The target was an acyl carrier protein from Paenibacillus.

Target sequence: MMTKSEIKSLIEGILDGVLEQNNQQYDLDQELGQLGLDSMKSVALVIDLEEQFDIIFEDEELLVENFSSLQKIIEIVECKLTGAK

Starting minibinder: SEEEEEEEEIEEGIAFFEFLLKKAKKAIRKMKENGATELDFRRLQRYLLWMNLVREQLEKKGVSLSEEDMRDFREIKEFFREVAKKIEEEAQ

The predicted pose of the binder on its target:
Amino acid sequence: MMTKSEIKSLIEGILDGVLEQNNQQYDLDQELGQLGLDSMKSVALVIDLEEQFDIIFEDEELLVENFSSLQKIIEIVECKLTGAK
Amino acid sequence: SEEEEEEEEIEEGIAFFEFLLKKAKKAIRKMKENGATELDFRRLQRYLLWMNLVREQLEKKGVSLSEEDMRDFREIKEFFREVAKKIEEEAQ
């Protein structure tokens, strides 16, 4: 269905909107909190991800660690899209 | 300063409430066009929960949302109740 490259590109676009960046290049392991991702922006990120990928994160999945870097976001989105646990 | 930090928190709260309104309205349009799915319902429920929490936080700071935003919020809640009732009837 969607390639990892397409998923990554869509997530980067969402991060640009949430963090008010313009075509920012995100290293996979960079801590997004250092780029200004706070609690409120993290909720906006979750909502935008759910909307973009037509998924819903369970309460147990809404952990700071899961959204702390581009790599982590790619991992949890891929997990939800495949149904893997 | 503390005054600048509080003003920023209020502005962010209002902006976040309006962001949630936009998302809720989009979800409602989808539900009306395509029928409500369980996923759509759960998203709308979560948006309403967050909108209410933000409204309460703003209210504690003496800030009221606009009449337009409050009207939209009430209409969204009304729609949510209608969908919830319909889903329960279909689960019978």

All structures, and all verdicts on whether an edit strengthened, weakened or preserved binding, came from computation rather than measurement.

The first design carried F16→I/K30→Q in the binder's first helix, where F16 had rested on the target's M40 and V43, and K30 had formed a salt bridge with target D54. It was predicted to impair binding. I16 kept M40 but lost V43, perhaps because an early-branching side chain reaches less far, and neutral Q30 made no lasting contact. Binder L20 gained packing on target I47, but the starting design remained the parent, the best so far and the basis for further edits.

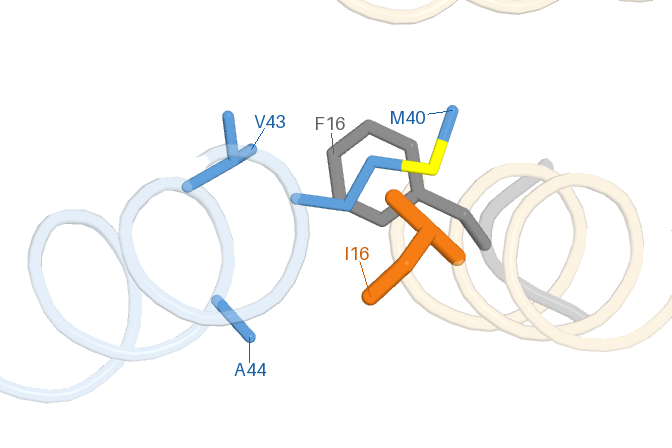
F16→I beside target M40, V43 and A44, with the old side chain gray, the new one orange and target residues blue. Throughout, dashed lines are the polar contacts of just the one model drawn; a bond that most other predictions lack is treated as absent in the text.

E12→A/F19→R/R46→A/Y47→M spanned two helices. In the first, E12 lay near the target's like-charged D38, and F19 covered target A44, I47 and D48. In the second, R46 paired with target E50 and hydrogen-bonded to the F57 backbone, while Y47 touched target I47. Predicted binding was severely impaired. No reliable complex emerged, possibly because aromatic packing and polar anchoring were removed together.

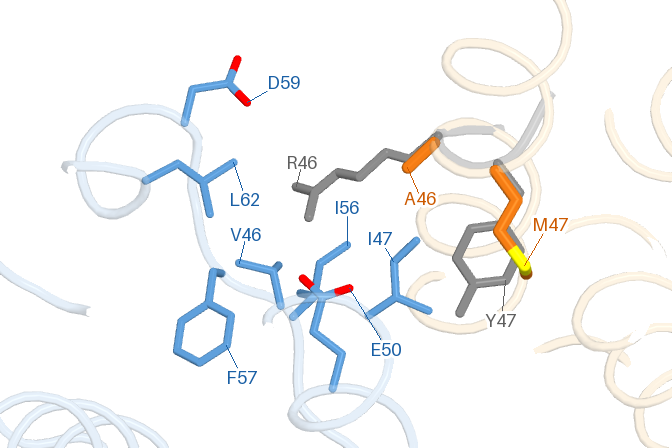
R46→A/Y47→M laid onto the parent's pose, near target I47, E50 and F57.

Next came L20→V/K23→V/K30→D/L39→W. L20 had grazed target I47, K23 had leaned on I47 and paired with D48 and E51, and K30 had paired with D54. L39, in the second helix, lay on the target's D54–I56 loop. The edits were predicted to impair binding greatly, leaving the binder's placement uncertain. Losing lysines and adding an aspartate probably suited this acidic surface poorly.

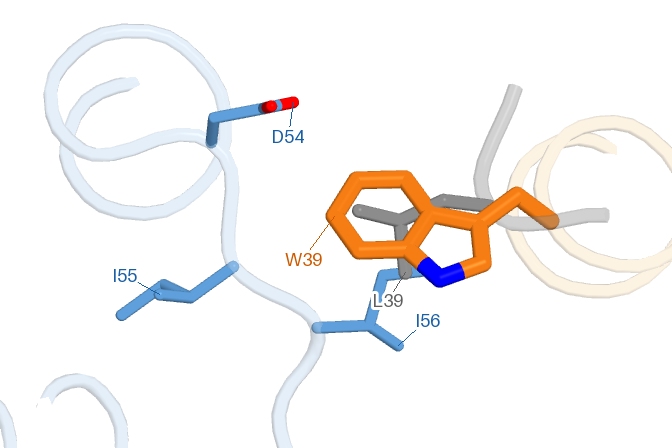
L39→W beside target D54, I55 and I56.

F19→W/Y47→R/W50→Y exchanged aromatic residues around the target's I47, which all three had touched; F19 also met A44 and D48, and W50 met V43. This design was predicted to improve binding and became the parent. Each replacement kept its predecessor's partners, while binder R46 gained a salt bridge to target D59 and E12 no longer sat close to D38. Some packing by binder K23 and K26 was lost. Preserved packing with added positive charge may explain the gain, though no edit was tested alone.

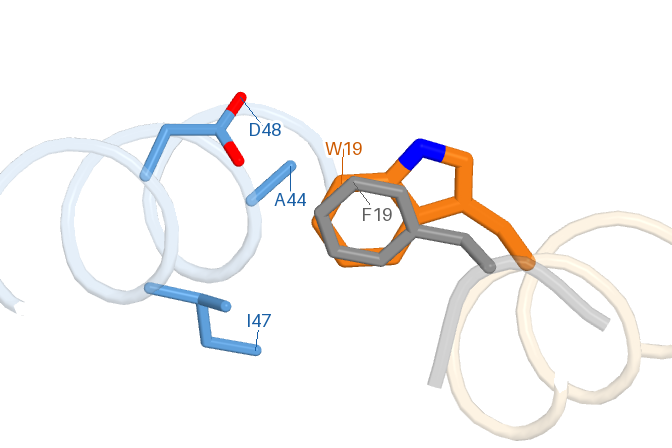
F19→W against target A44, I47 and D48.

In E12→K/R42→K/R43→H/Y50→I, the old E12 had skimmed target M40, and Y50 had covered V43 and I47. Both arginines had rested on target I56, with R42 bridging to E58 and R43 to D54. The model predicted impaired binding. K12 still only skimmed M40 and I50 kept its partners, but K42 and H43 made neither salt bridge. Binder R46 also lost D59, although R47 gained E51. Weaker charge pairing along the target loop was a plausible cause.

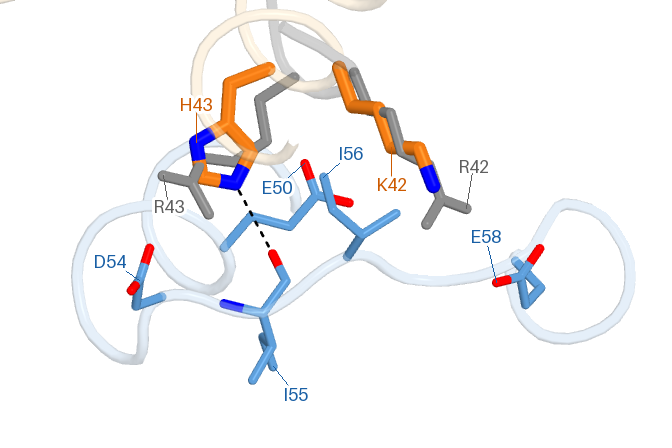
R43→H/R42→K near target D54, I56 and E58.

L20→I/R46→Q altered a leucine at the edge of target I47 and an arginine that engaged target E50, I56, D59 and the F57 backbone. Binding was predicted to be badly impaired, and the model could not settle on an arrangement. Glutamine can donate hydrogen bonds but lacks arginine's charge and reach, making it the likelier culprit.

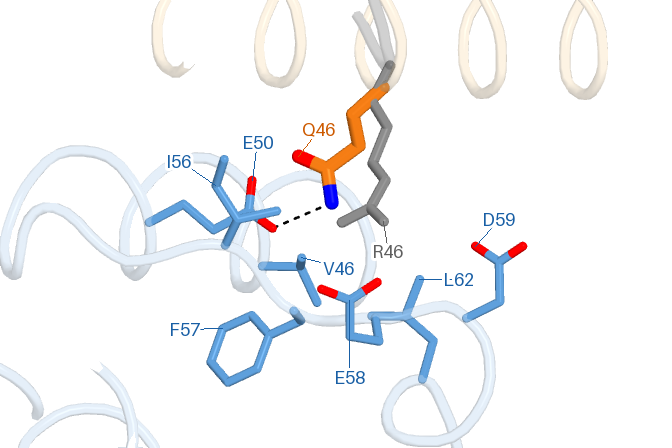
R46→Q near target E50, I56, F57 and D59.

K23→R/R43→V/R47→Y replaced three basic residues. K23 had paired with target D48 and E51, R43 had bound D54 and the I55 backbone, and R47 had lain on I47. A large impairment of binding was predicted, with no dependable pose. Valine cannot hydrogen-bond through its side chain, and the overall loss of positive charge may have compounded that.

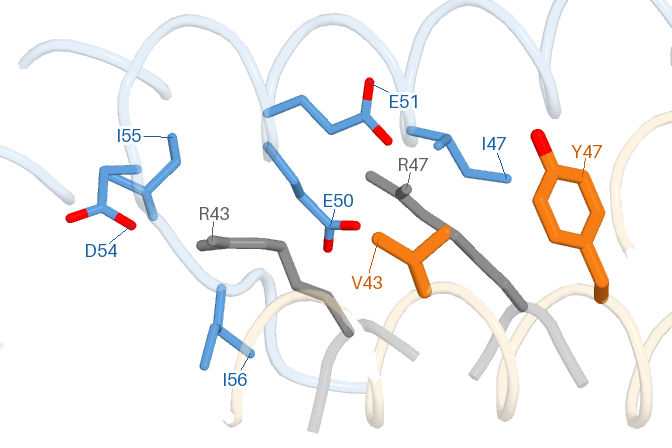
R43→V/R47→Y near target I47, D54 and I55.

With F16→Y/K30→E/R42→W, the edits fell on F16, seated on target M40 and V43; K30, now without a stable partner; and R42, which met target I56 and E58. They were predicted to impair binding sharply. The complex was unresolved, but a hydroxyl on a greasy patch and a more negative binder were both possible liabilities.

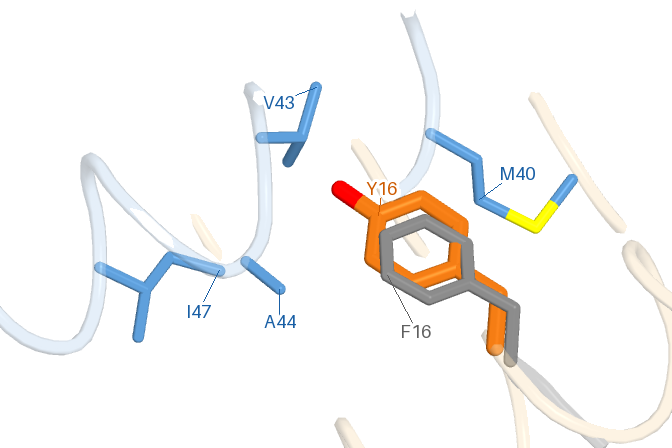
F16→Y laid onto the parent's pose, beside target M40 and V43.

Another design combined G13→L/F16→L/R43→Q/A91→N. G13 had hardly reached target M40, F16 had covered M40 and V43, and R43 had engaged E50, D54, I55 and I56. A91, in the third helix, had no lasting target contact. The combination was predicted to improve binding greatly and became the parent. L13 now packed on M40, L16 kept both partners, and binder L20 settled on V43 and I47. Q43 gave up the salt bridge but hydrogen-bonded to the target's E50 and I55 backbone, while N91 stayed clear. A more continuous hydrophobic face probably helped, though the credit could not be divided.

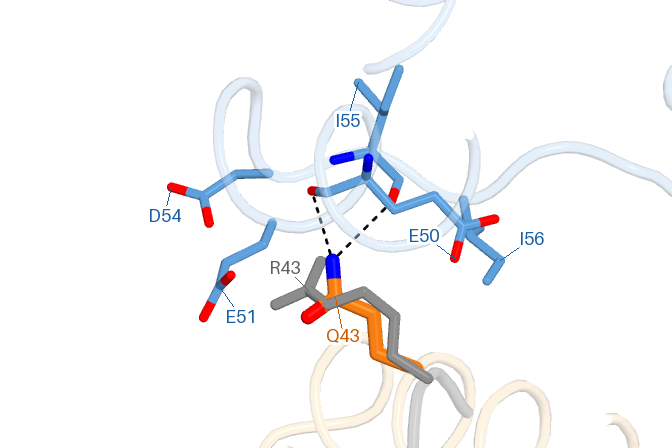
R43→Q near target E50, D54 and I55.

L39→N/R46→T/R47→E rewrote the second helix, where L39 had covered target D54–I56, R46 had paired with E50 and D59, and R47 had touched I47. Predicted binding suffered a major impairment. No convincing pose remained, plausibly because the helix lost a hydrophobic contact and turned a more negative face toward the target's carboxylates.

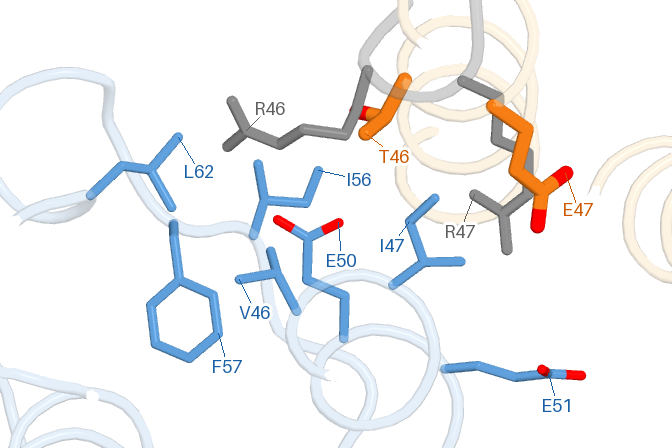
R46→T/R47→E near target I47, E50 and I56.

E12→A/L16→Q changed two neighbors of the target's M40; E12 also lay close to D38, and L16 also touched V43. The pair was predicted to impair binding heavily. A12 only brushed M40, and both Q16 and binder L20 lost V43, while binder R46 lost D59. A polar amide amid the hydrophobic patch apparently cost more than removing the repulsion could repay.

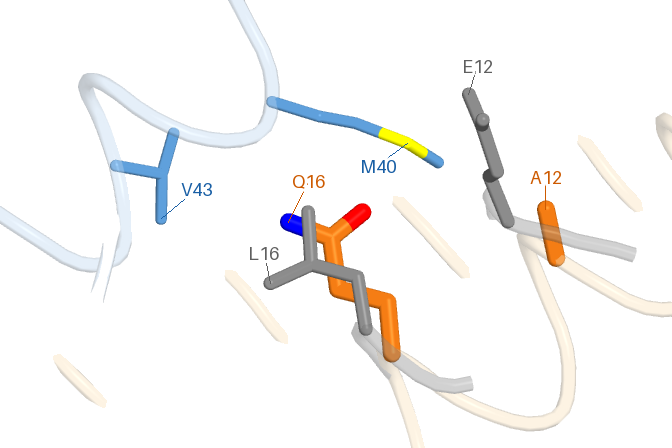
L16→Q/E12→A beside target M40 and V43.

In E9→S/R42→I, the first-helix E9 had been only lightly in contact with target M40, whereas R42 had lain on I56 and paired with E58. The prediction was for strongly impaired binding, without a trustworthy complex. Isoleucine could supply packing but no salt bridge, so the arginine was probably the greater loss.

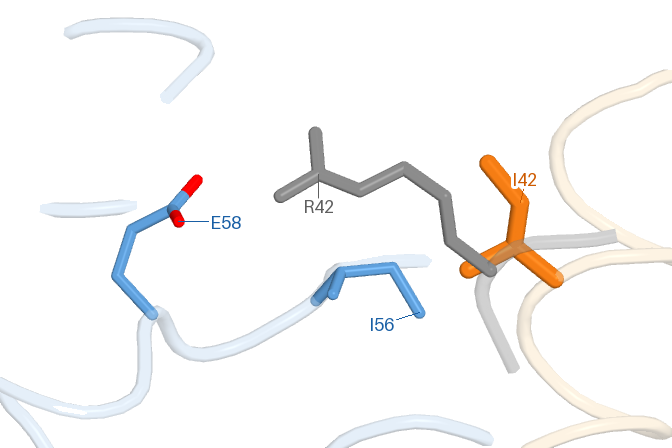
R42→I beside target I56 and E58.

L13→E/L20→R/K23→I/Q43→E replaced the leucines on target M40, V43 and I47, the lysine paired with D48 and E51, and the glutamine bound to the E50 and I55 backbone. These edits were predicted to impair binding drastically. No pose could be trusted. Charges in the hydrophobic patch were a likely problem, as was a glutamate unable to donate hydrogen bonds to backbone carbonyls.

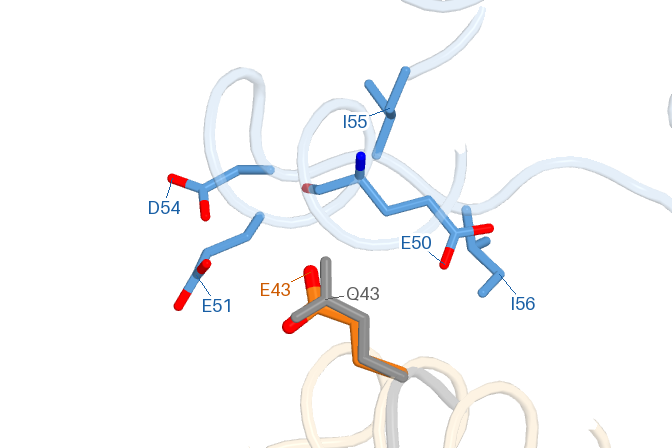
Q43→E laid onto the parent's pose, near target E50, D54 and I55.

E9→R/L13→M/L20→A/K23→R ran along the first helix. E9 and L13 had bordered target M40, L20 had covered V43 and I47, and K23 had bridged D48 and E51. Here the model predicted a steep impairment of binding and gave no clear placement. Added positive charge was evidently insufficient, perhaps because alanine left a gap over V43 and I47.

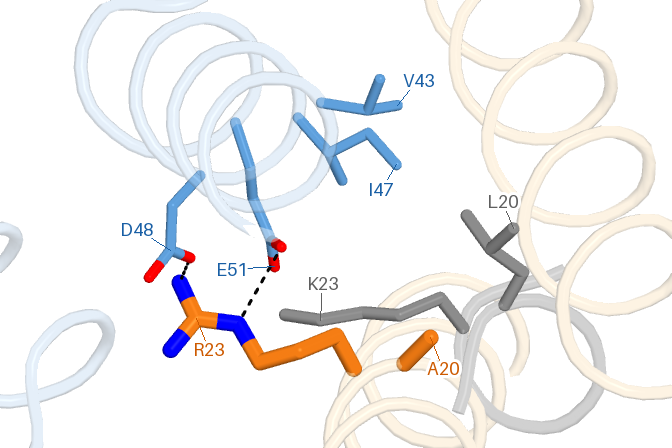
K23→R/L20→A near target V43, I47, D48 and E51.

E12→R/F80→A paired an edit at the glutamate beside target D38 and M40 with one in the third helix, where F80 had no regular target contact. It was predicted to improve binding, and this design became the parent. R12 kept the M40 packing and formed a salt bridge with D38, while A80 remained off the interface. Turning repulsion into attraction was the likely benefit, though an indirect effect of A80 could not be excluded.

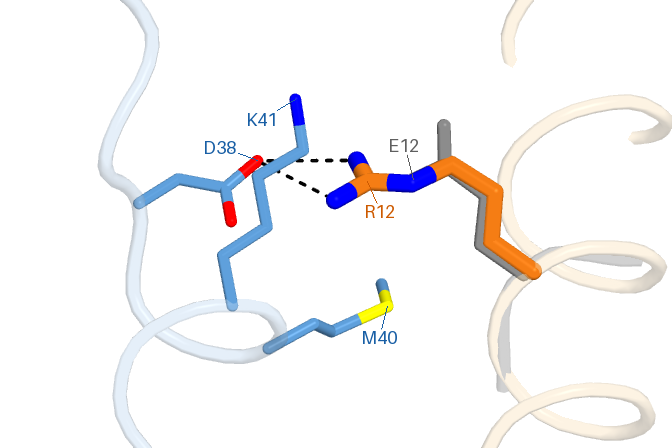
E12→R near target D38, M40 and K41.

R12→Y/L16→F/R46→V/R47→K removed the arginines paired with target D38 and E50, along with the leucine on M40 and V43 and the arginine on I47. Binding was predicted to be far weaker, and the partners found no assured fit. Since earlier parents had accommodated F16, the lost salt bridges seemed the more probable cause.

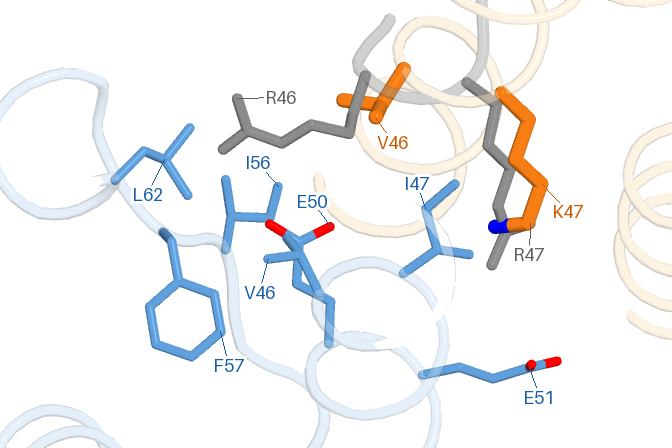
R46→V/R47→K near target I47, E50 and F57.

R12→N/L16→V shortened two side chains: R12, which had met target D38 and M40, and L16, which had met M40 and V43. It was predicted to impair binding substantially. N12 made no lasting contact, V16 kept only M40, and binder E9 lost its M40 packing. Both replacements were probably too short, with valine missing V43 just as isoleucine had.

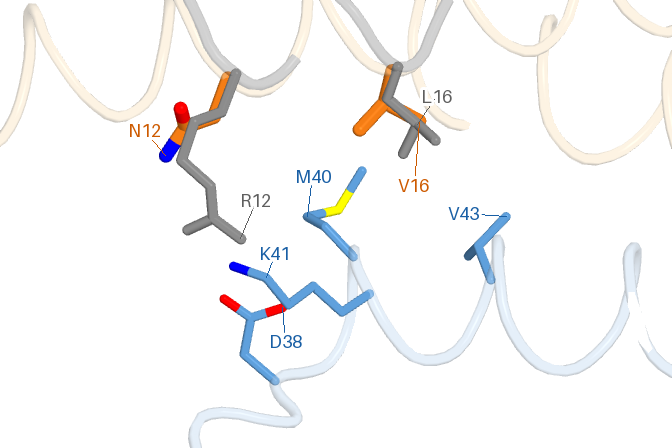
L16→V/R12→N near target D38, M40 and V43.

L20→E/L39→A/R46→E touched the leucine on target V43 and I47, the leucine on D54–I56, and the arginine holding E50 and the F57 backbone. A severe impairment of binding was predicted, with the pose left undetermined. The edits stripped away hydrophobic surface, and E46 would be expected to repel target E50.

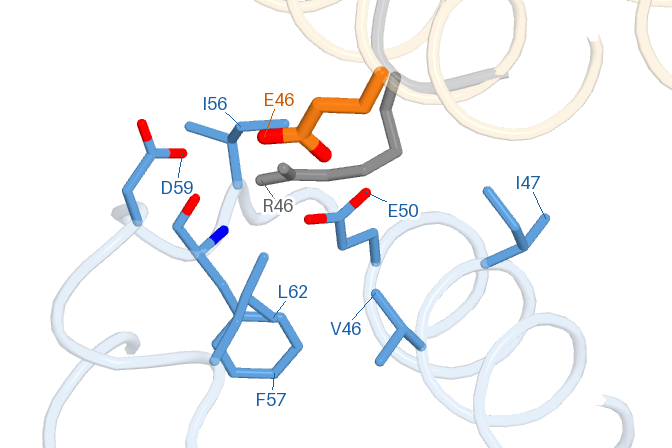
R46→E laid onto the parent's pose, near target E50, F57 and D59.

R12→L/K23→P replaced the first-helix residues that paired with target D38 and with D48 and E51. It was predicted to impair binding profoundly, and no credible complex formed. Neither replacement could make a salt bridge, and proline may also have distorted the helix.

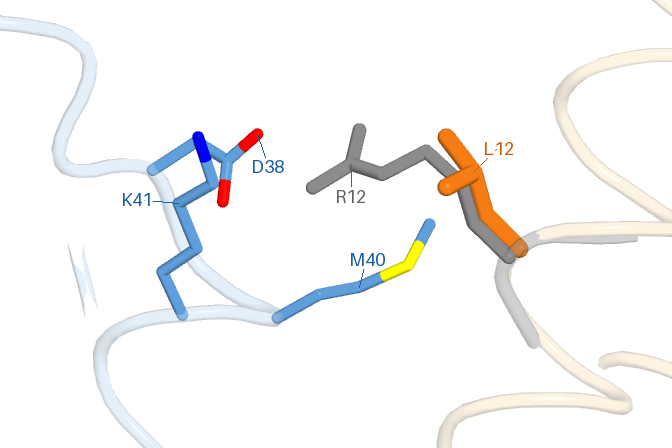
R12→L laid onto the parent's pose, near target D38 and M40.

The best design overall was the parent produced by E12→R/F80→A, carrying E12→R/G13→L/F16→L/F19→W/R43→Q/Y47→R/W50→Y/F80→A/A91→N relative to the start. It was predicted to improve binding greatly over the starting minibinder, with a confidently modelled interface.

Final sequence: SEEEEEEEEIERLIALFEWLLKKAKKAIRKMKENGATELDFRQLQRRLLYMNLVREQLEKKGVSLSEEDMRDFREIKEFAREVAKKIEEENQ

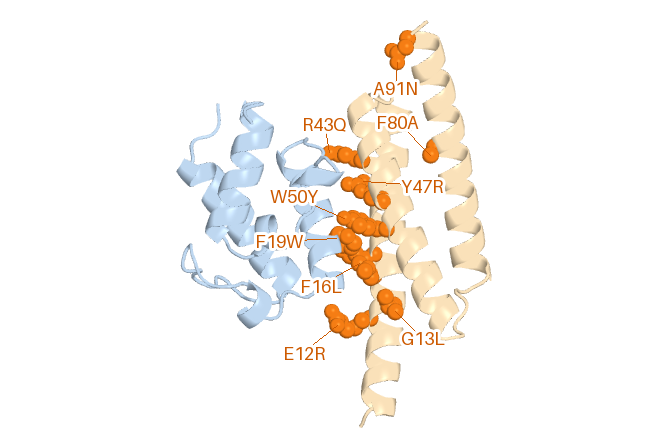
The final complex, with the target pale blue, the binder pale orange and side chains that differ from the start as orange spheres.

The predictions favored a binder that covered the target's hydrophobic M40, V43, A44 and I47 while pairing with the acids around them. Leucines at binder positions 13, 16 and 20, aromatics at 19 and 50, and the long R47 side chain supplied that cover, and L39 covered the target's D54–I56 loop. The favored charge pairs were binder R12 with target D38, K23 with D48 and E51, R42 with E58, and R46 with E50. R46 also bound the target's F57 backbone, and every design lacking it lost a reliable pose. At binder position 43, a neutral hydrogen-bond donor, glutamine, served the target's E50 and I55 backbone.

The predictions disfavored short, early-branching or polar aliphatic side chains at binder position 16, charges at 13 and 20, acids facing the target's carboxylates, and proline within the first helix. Even keeping the charge was no guarantee, since designs with R23, K42 or K47 all fared worse. Because edits always came in groups, these preferences were firmer as a pattern than for any single residue.